Client: The target is the HTH-type transcriptional regulator RipA from Actinomycetes: MLRPPGAAAPSDVPAHRRVVPEGFLLTTRALGYRYLDDSDGCREEEHRHDEHTVLWPERGIADVRVSGRTWRLALGQGLWVPAGTPHAADRDANSTLWASYILSEAWPREVGSVGPVVVNAALRHLLIHLAATAMPREQRLRAQAVCMDLVTAETRPTVQLPLPRDPRIASIAAAIMRDPADDRSIEQWAALTAQSARTIARGFRAETGLTFSQWRTAARLARAAQLLDEGLPVGVVARRVGYATNSAFTAAFKRVMRETPREFAPSGTS

The starting minibinder is: MKRFKSLEEFADYIFDDFIELYRKYPPGEYEYLFAQYAQDFEDILSQARKKGEEEKYLELYEKFLKRLE

Predicted structure:
């Protein structure tokens, strides 16, 4: 009779347990069902695995802390975390973060360092399908090998978007993330939130290291990169993230990302 | 993301889901899916420990194991 594993390990031992099931190459799990969660979302303690890990959001935003850096992940983005690398993920209350664990000896390429990877719609849906669907062992192994082939390094710059924690600043940031096209000035936000413009400006700088204008541009371009990777036309993306003209969008995108939106977008779509 | 109001509600949700899978598929042929629940069970245990409810979880887990027999 198959016994559920996990409950027989109550001792506080470092995570030596293999996450990938015996005889398989890869496993993918949604992280975090929660009860009685009274924190600012799910804040994970630092840990490590003997497997390589790809962390990728299906929904919402996740921050992954590795080696003193914070990586912001949105839809279409993932973070490669080589075997044995300490890391921790934080995510908002409505996010869905997935982890794909890859047996280290099964990885067919150079391991490399921590860095961004592309988790586009095709890879995302295949990983989710494999996590939820019964299939014969040989079929599963072939599909897992395909998933590993599809994990490719993101060679383009990735916009890192630090999130403010102060509720007065975080509310403004959240509104902009929900609608990146929001072009309200810092003065308009000051009026709406009953704060001075100076307070908001200091808050963004202190909490994010960016000015309000810099932070909004970063938020817009992070969303734009995600939408381009999903295959939306450049003109649609430009409007969706708040640029009145394609030329203004292209200039801003190229300045930060070092390539045009067309160059960044997947080939064969425009 | 699913949220629950109590340890019992959380644990029973996961245990009922596992039992449904267990009854539908032969464990020897579909061991991959069953192995994935190990992390879910550890997640429940970890959260119960943080709230001082580990002993209650272990009682729920023993009851769950008897449902498999």
């Amino acid at each position: 009779m198959l016994r559920p594993p996990g409950a027989a390990a109550p001792s506080d031992v470092p995570a030596h347990r293999r996450v990938v099931p015996e005889g398989f190459l890869l496993t993918t799990r949604a992280l975090g069902y929660r009860y009685l969660d009274d924190s600012d979302g799910c804040r994970e303690e630092e840990h490590r695995h003997d497997e390589h890990t790809v962390l990728w959001p299906e929904r919402g935003i996740a921050d992954v802390r590795v080696s003193g850096r914070t990586w912001r992940l949105a839809l279409g983005q993932g973070l490669w975390v080589p075997a044995g690398t300490p890391h921790a993920a934080d995510r908002d209350a409505n996010s869905t973060l997935w982890a794909s664990y890859i047996l280290s000896e099964a990885w067919p390429r150079e391991v490399g360092s921590v860095g961004p990877v592309v988790v586009n719609a095709a890879l995302r849906h295949l990983l989710i399908h494999l996590a939820a669907t019964a299939m014969p062992r040989e079929q599963r192994l072939r599909a897992q090998a395909v998933c590993m082939d599809l994990v490719t390094a993101e060679t383009r710059p990735t916009v890192q978007l630090p999130l403010p924690r102060d509720p007065r600043i975080a509310s403004i940031a959240a509104a902009i993330m929900r609608d990146p096209a929001d072009d309200r000035s810092i003065e308009q936000w000051a009026a709406l939130t009953a704060q001075s413009a100076r307070t908001i400006a200091r808050g963004f700088r202190a909490e994010t290291g960016l000015t309000f204008s810099q932070w909004r541009t970063a938020a817009r371009l992070a969303r734009a990169a995600q939408l381009l990777d999903e295959g939306l036309p450049v003109g649609v993306v430009a409007r969706r993230v708040g640029y009145a003209t394609n030329s203004a969008f292209t200039a801003a995108f190229k300045r930060v990302m070092r390539e045009t939106p067309r160059e960044f977008a997947p080939s064969g779509t425009s | 993301m699913k949220r629950f109001k109590s340890l019992e509600e959380f644990a029973d949700y996961i245990f009922d889901d596992f039992i449904e899978l267990y009854r539908k598929y032969p464990p020897g042929e579909y061991e991959y899916l069953f192995a994935q629940y190990a992390q879910d069970f550890e997640d429940i245990l970890s959260q119960a420990r943080k709230k001082g409810e580990e002993e209650k979880y272990l009682e729920l887990y023993e009851k769950f194991l008897k449902r498999l027999e």

Consultant: All structures and outcomes here are computational predictions, not assay results.

Client: Round one is F10M. The binder's F10, in helix 1, rests against target Y33 and Y35. Is the predicted effect on affinity positive, negative, or null?

Consultant: Strongly positive, so this becomes the running best. M10 keeps both tyrosines and adds target R34, perhaps because a flexible chain fits there better than a rigid ring. The pose shifts, bringing binder L21 onto target A132, T133 and A134.

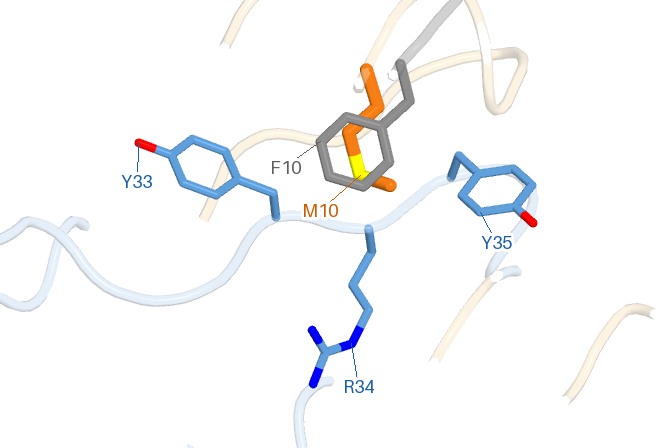
F10M beside target Y33, R34 and Y35, with the old side chain gray, the new one orange and target residues blue. Dashes in these pictures mark polar contacts in a single prediction; the description keeps to bonds found in a majority of the models.

Client: Next come L7N, E53G and L65R. L7 contacts target Y35, E53 hydrogen-bonds to it, and L65 has no steady partner. Is this variant likely to gain or lose affinity?

Consultant: Likely to lose it. N7 only grazes target L36, while G53 and R65 make no stable contact. Releasing Y35 may be the cost, but the mutations cannot be separated.

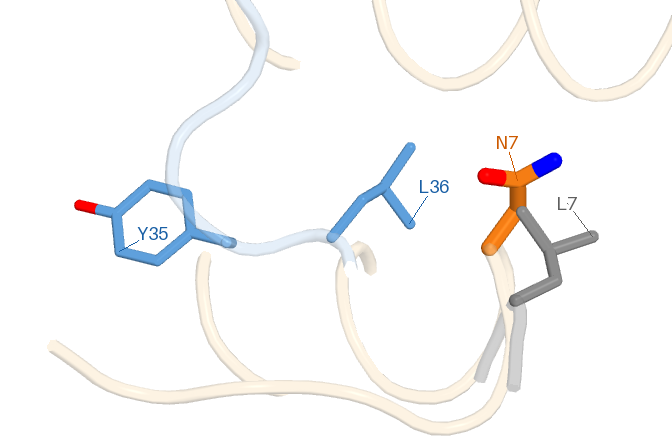
L7N beside target Y35 and L36.

Client: Binder M1 lies against target G32, R34 and C42, with a backbone hydrogen bond to S95. How does M1K change predicted binding?

Consultant: It erodes binding sharply. K1 merely brushes target G32, and binder L21 loses its patch. In this design, a charged lysine seems unable to replace methionine's packing.

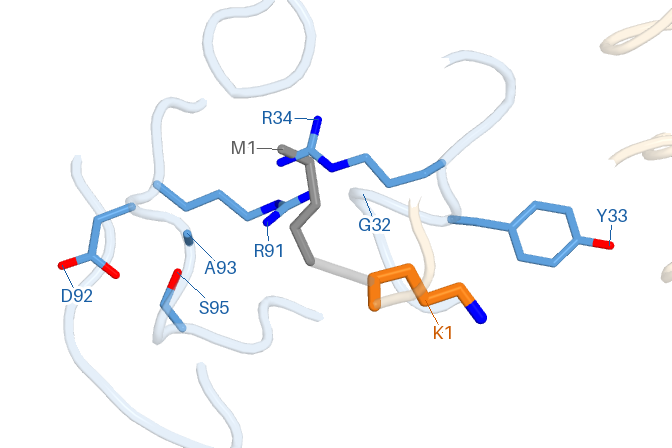
M1K near target G32, R34 and S95.

Client: L65, in helix 3, has no lasting target contact. Is L65N predicted to bind more strongly or weakly than the running best?

Consultant: More weakly. N65 hardly reaches target G6, and binder L21 again comes away. Its own contacts explain little; losing a hydrophobic residue might unsettle the binder's fold.

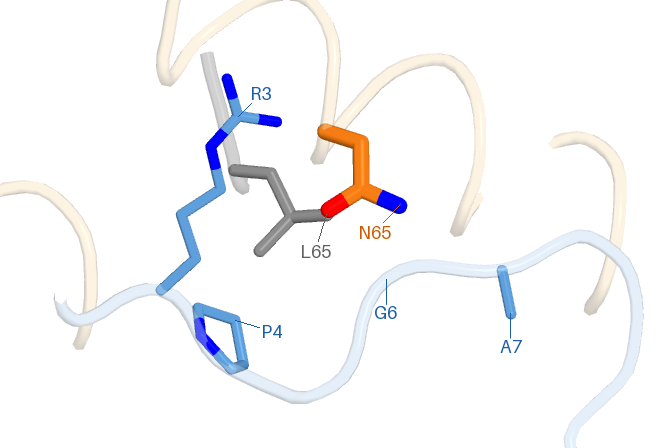
L65N near target P4 and G6.

Client: Q39, in helix 2, touches target V19 and R29. What is the predicted effect of Q39E on affinity?

Consultant: Strongly negative. E39 forms a salt bridge with R29 but leaves V19, and the pose shifts, lifting binder L21 off the target. The new charge pair apparently cannot offset that rearrangement.

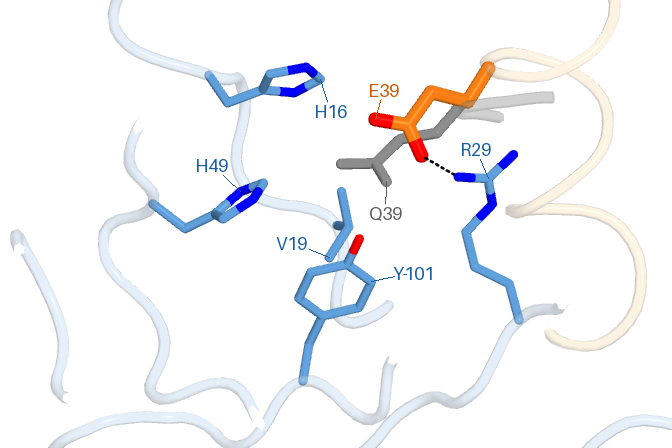
Q39E beside target V19 and R29.

Client: K5, in the binder's opening loop, just skims target L36. Is K5E likely to gain or lose affinity?

Consultant: Likely to lose a great deal. E5 skims L36 too, so local contacts offer no explanation, though the pose moves and binder L21 detaches.

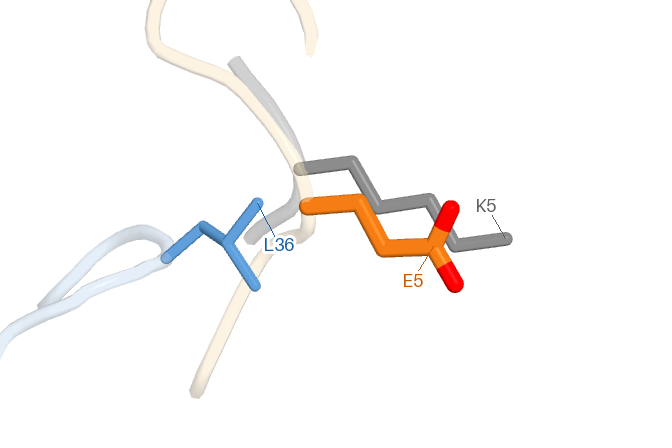
K5E beside target L36.

Client: Q47, in helix 2, hydrogen-bonds to the backbone of target Y33 and contacts R34. What does Q47Y do to predicted binding?

Consultant: It erodes it severely. Y47 leans on target Y33 and L36 without that hydrogen bond, and in the shifted pose binder K2 loses its backbone pairing with R34. A slim amide probably suits this stretch of backbone better than a bulky ring.

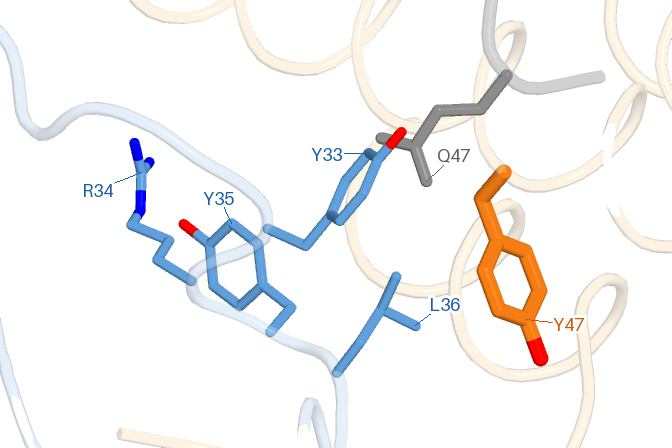
Q47Y beside target Y33, R34 and L36.

Client: Now K2R, R3H and Y25V. K2 touches target Y33 and pairs with R34's backbone, R3 grazes the area around R34, and Y25 contacts target A134 and hydrogen-bonds to R140. Stronger or weaker than the running best?

Consultant: Weaker, by prediction. R2 adds a backbone bond to target G32 and H3 settles against R34, but V25 scarcely reaches A134 and cannot bond to R140. Shortening the tyrosine is a plausible cause, though not an isolated one.

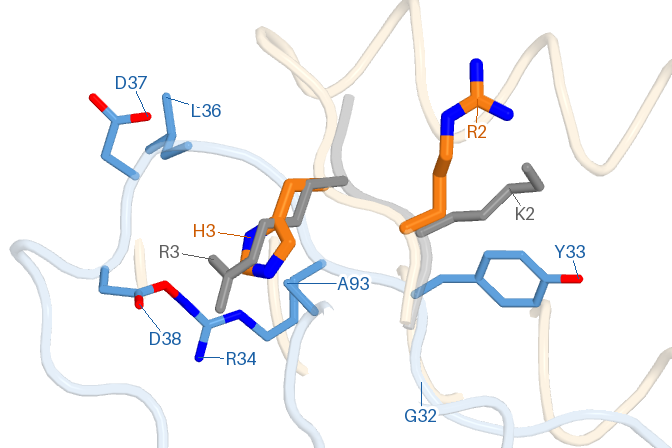
K2R and R3H near target G32, Y33 and R34.

Client: Consider L7I, Q36Y and Y61I. L7 contacts target Y35, Q36 lies against A131 and bonds to its backbone, and Y61 brushes target P4. Is the predicted effect positive, negative, or null?

Consultant: Strongly negative. I7 moves to target L36, Y36 switches to T28 and R29, and I61 has no steady partner. The pose shifts and binder K2 and F4 lose their backbone bonds to R34, which may matter most.

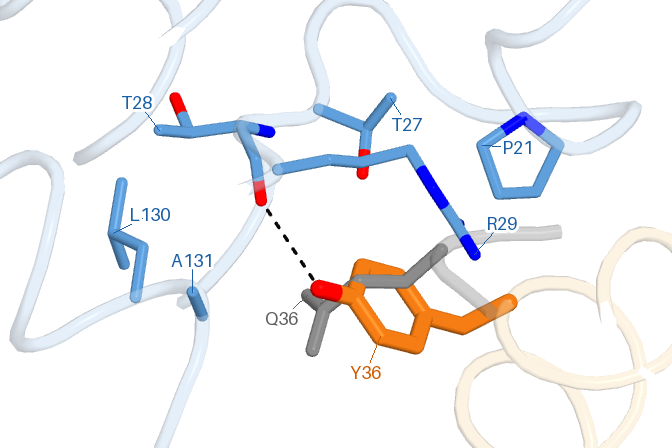
Q36Y near target T28, R29 and A131.

Client: K2 still sits against target Y33, paired with R34's backbone. Is K2H likely to gain or lose affinity?

Consultant: Likely to lose it. H2 retains both interactions, so they do not explain the drop. Farther away, binder L21 leaves target A132 through A134.

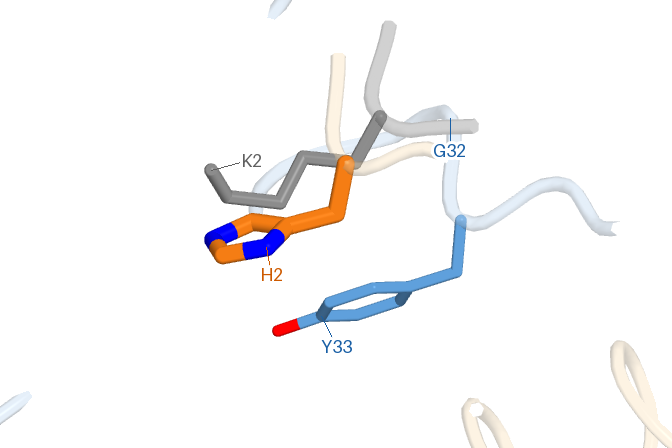
K2H beside target G32 and Y33.

Client: Back to Q39, against target V19 and R29. How does Q39W change predicted binding?

Consultant: It erodes binding greatly. W39 touches the same residues, yet binder L21 loses its hold. The large ring may alter how the helices sit.

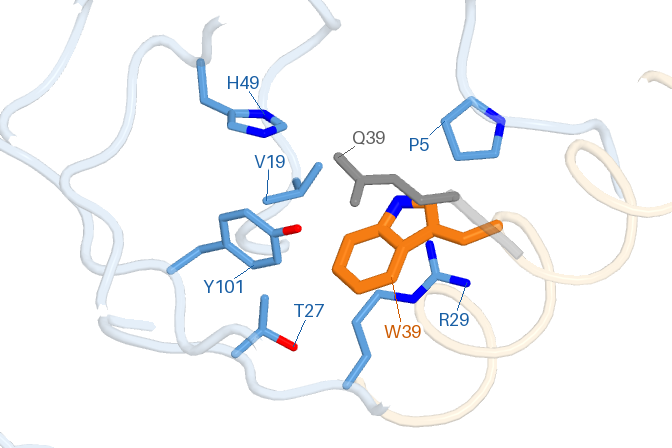
Q39W beside target V19 and R29.

Client: Next are D17N, E29M and Q39E. D17 has no stable contact, E29 grazes target R137, and Q39 touches V19 and R29. Is this predicted to be stronger or weaker than the running best?

Consultant: Stronger, and all three carry forward. N17 stays uninvolved, M29 nestles against target F24, P136 and R137, and E39 now keeps both V19 and R29. Binder D43 gains a salt bridge to R29. Methionine plausibly suits its largely nonpolar patch, but no mutation earns sole credit. Since Q39E fares poorly alone, its effect may depend on context.

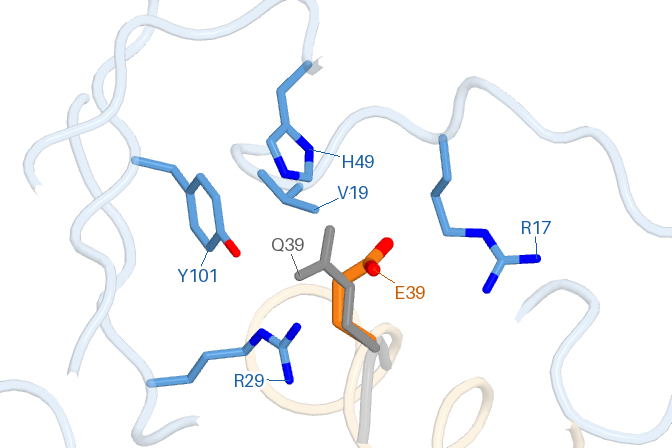
Q39E near target R17, V19 and R29.

Client: Now M1K, I14F and K51F. M1 contacts target G32, R34, G41 and A93 and bonds to S95's backbone; I14 touches Y33; K51 lies against Y35 and L36. What is the predicted effect on affinity?

Consultant: Positive, giving a new running best. K1 has no steady contact, while F14 and F51 keep their predecessors' partners. The pose shifts, bringing binder E42 onto target M1 and L2. The phenylalanines may cover the tyrosines and leucine well enough to outweigh M1K, which is costly alone.

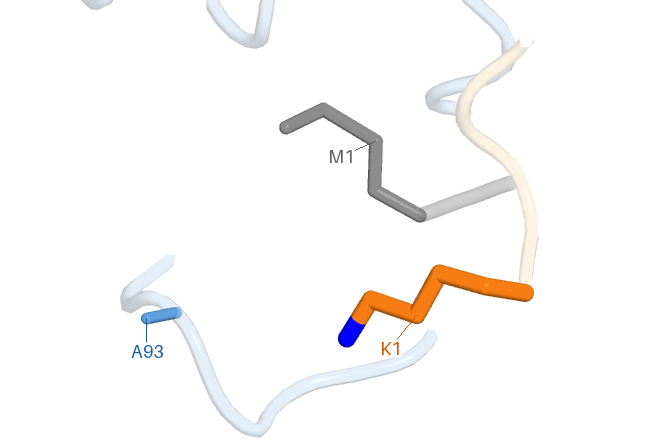
M1K near target A93, with the old binder laid onto the new pose.

Client: Take M10L, Y13F and Y25F. M10 contacts target Y33 through Y35, Y13 touches Y33, and Y25 contacts A134 and hydrogen-bonds to R140. Is affinity likely to rise or fall?

Consultant: Likely to fall steeply. L10 and F13 keep the same partners. F25 rests on target T133 and A134 but lacks the hydroxyl for R140. That echoes Y25V, although neither mutation appears alone.

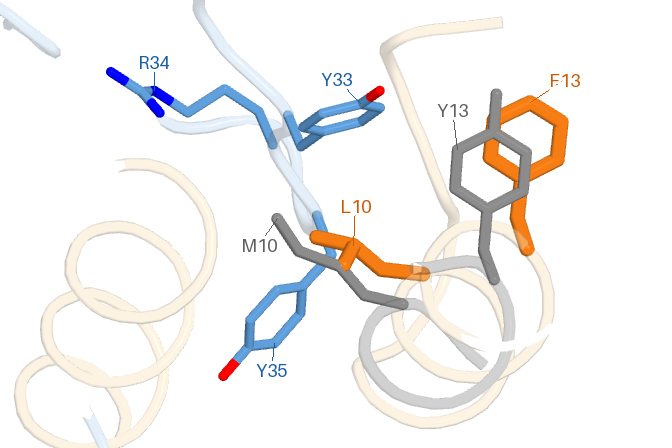
M10L and Y13F beside target Y33, R34 and Y35.

Client: Then D40N, Q47I and Y61F. D40 forms a salt bridge with target R29, Q47 bonds to the backbone of Y33 and Y35, and Y61 touches target L2. How does predicted binding change?

Consultant: It erodes sharply, and the modelled placement is too uncertain to describe new contacts. Removing D40's charge and Q47's amide could cost two polar anchors, but the blame cannot be divided.

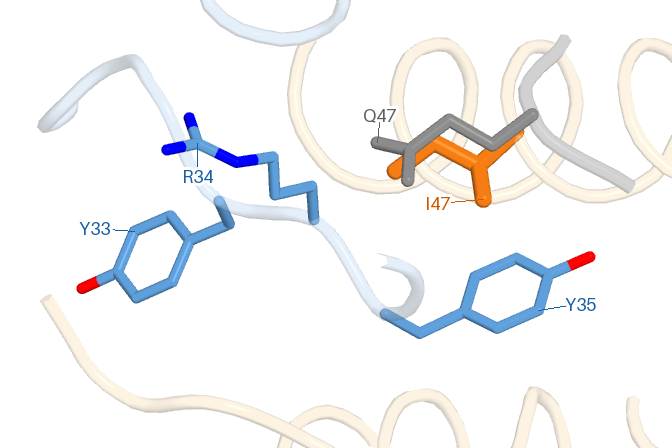
Q47I near target Y33, R34 and Y35, with the variant laid onto the earlier design's pose.

Client: Which design is best overall?

Consultant: The round thirteen design, carrying M1K, F10M, I14F, D17N, E29M, Q39E and K51F. It is predicted to bind far better than the start, with a confidently modelled interface.

Its sequence is: KKRFKSLEEMADYFFDNFIELYRKYPPGMYEYLFAQYAEDFEDILSQARKFGEEEKYLELYEKFLKRLE

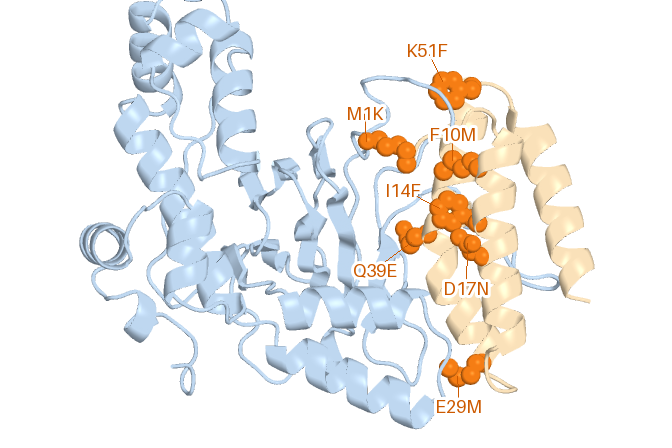
The whole final complex, with the target pale blue, the binder pale orange and side chains that differ from the start as orange spheres.

Client: What does this target want from a binder?

Consultant: The predictions favor covering the target's Y33 to L36 loop with nonpolar side chains, as binder F4, L7, M10, F14 and F51 do. Methionine at 10 is the only gain tied to a single mutation. That loop also wants backbone hydrogen bonds, supplied by the main chain of binder K2 and F4 and the amide of Q47.

Around target R29, they favor acidic partners such as binder D40 and D43. Across target F24 and T133 to R140, they favor hydrophobic contact from binder L21, M29 and Y32, plus a tyrosine at 25 to bond with R140.

They disfavor bulky rings at binder positions 39 and 47, polar replacements for L65, and changes that pull L21 away or break the backbone pairing with target R34. A new salt bridge is no guarantee, and even residues that hardly meet the target can change the modelled pose.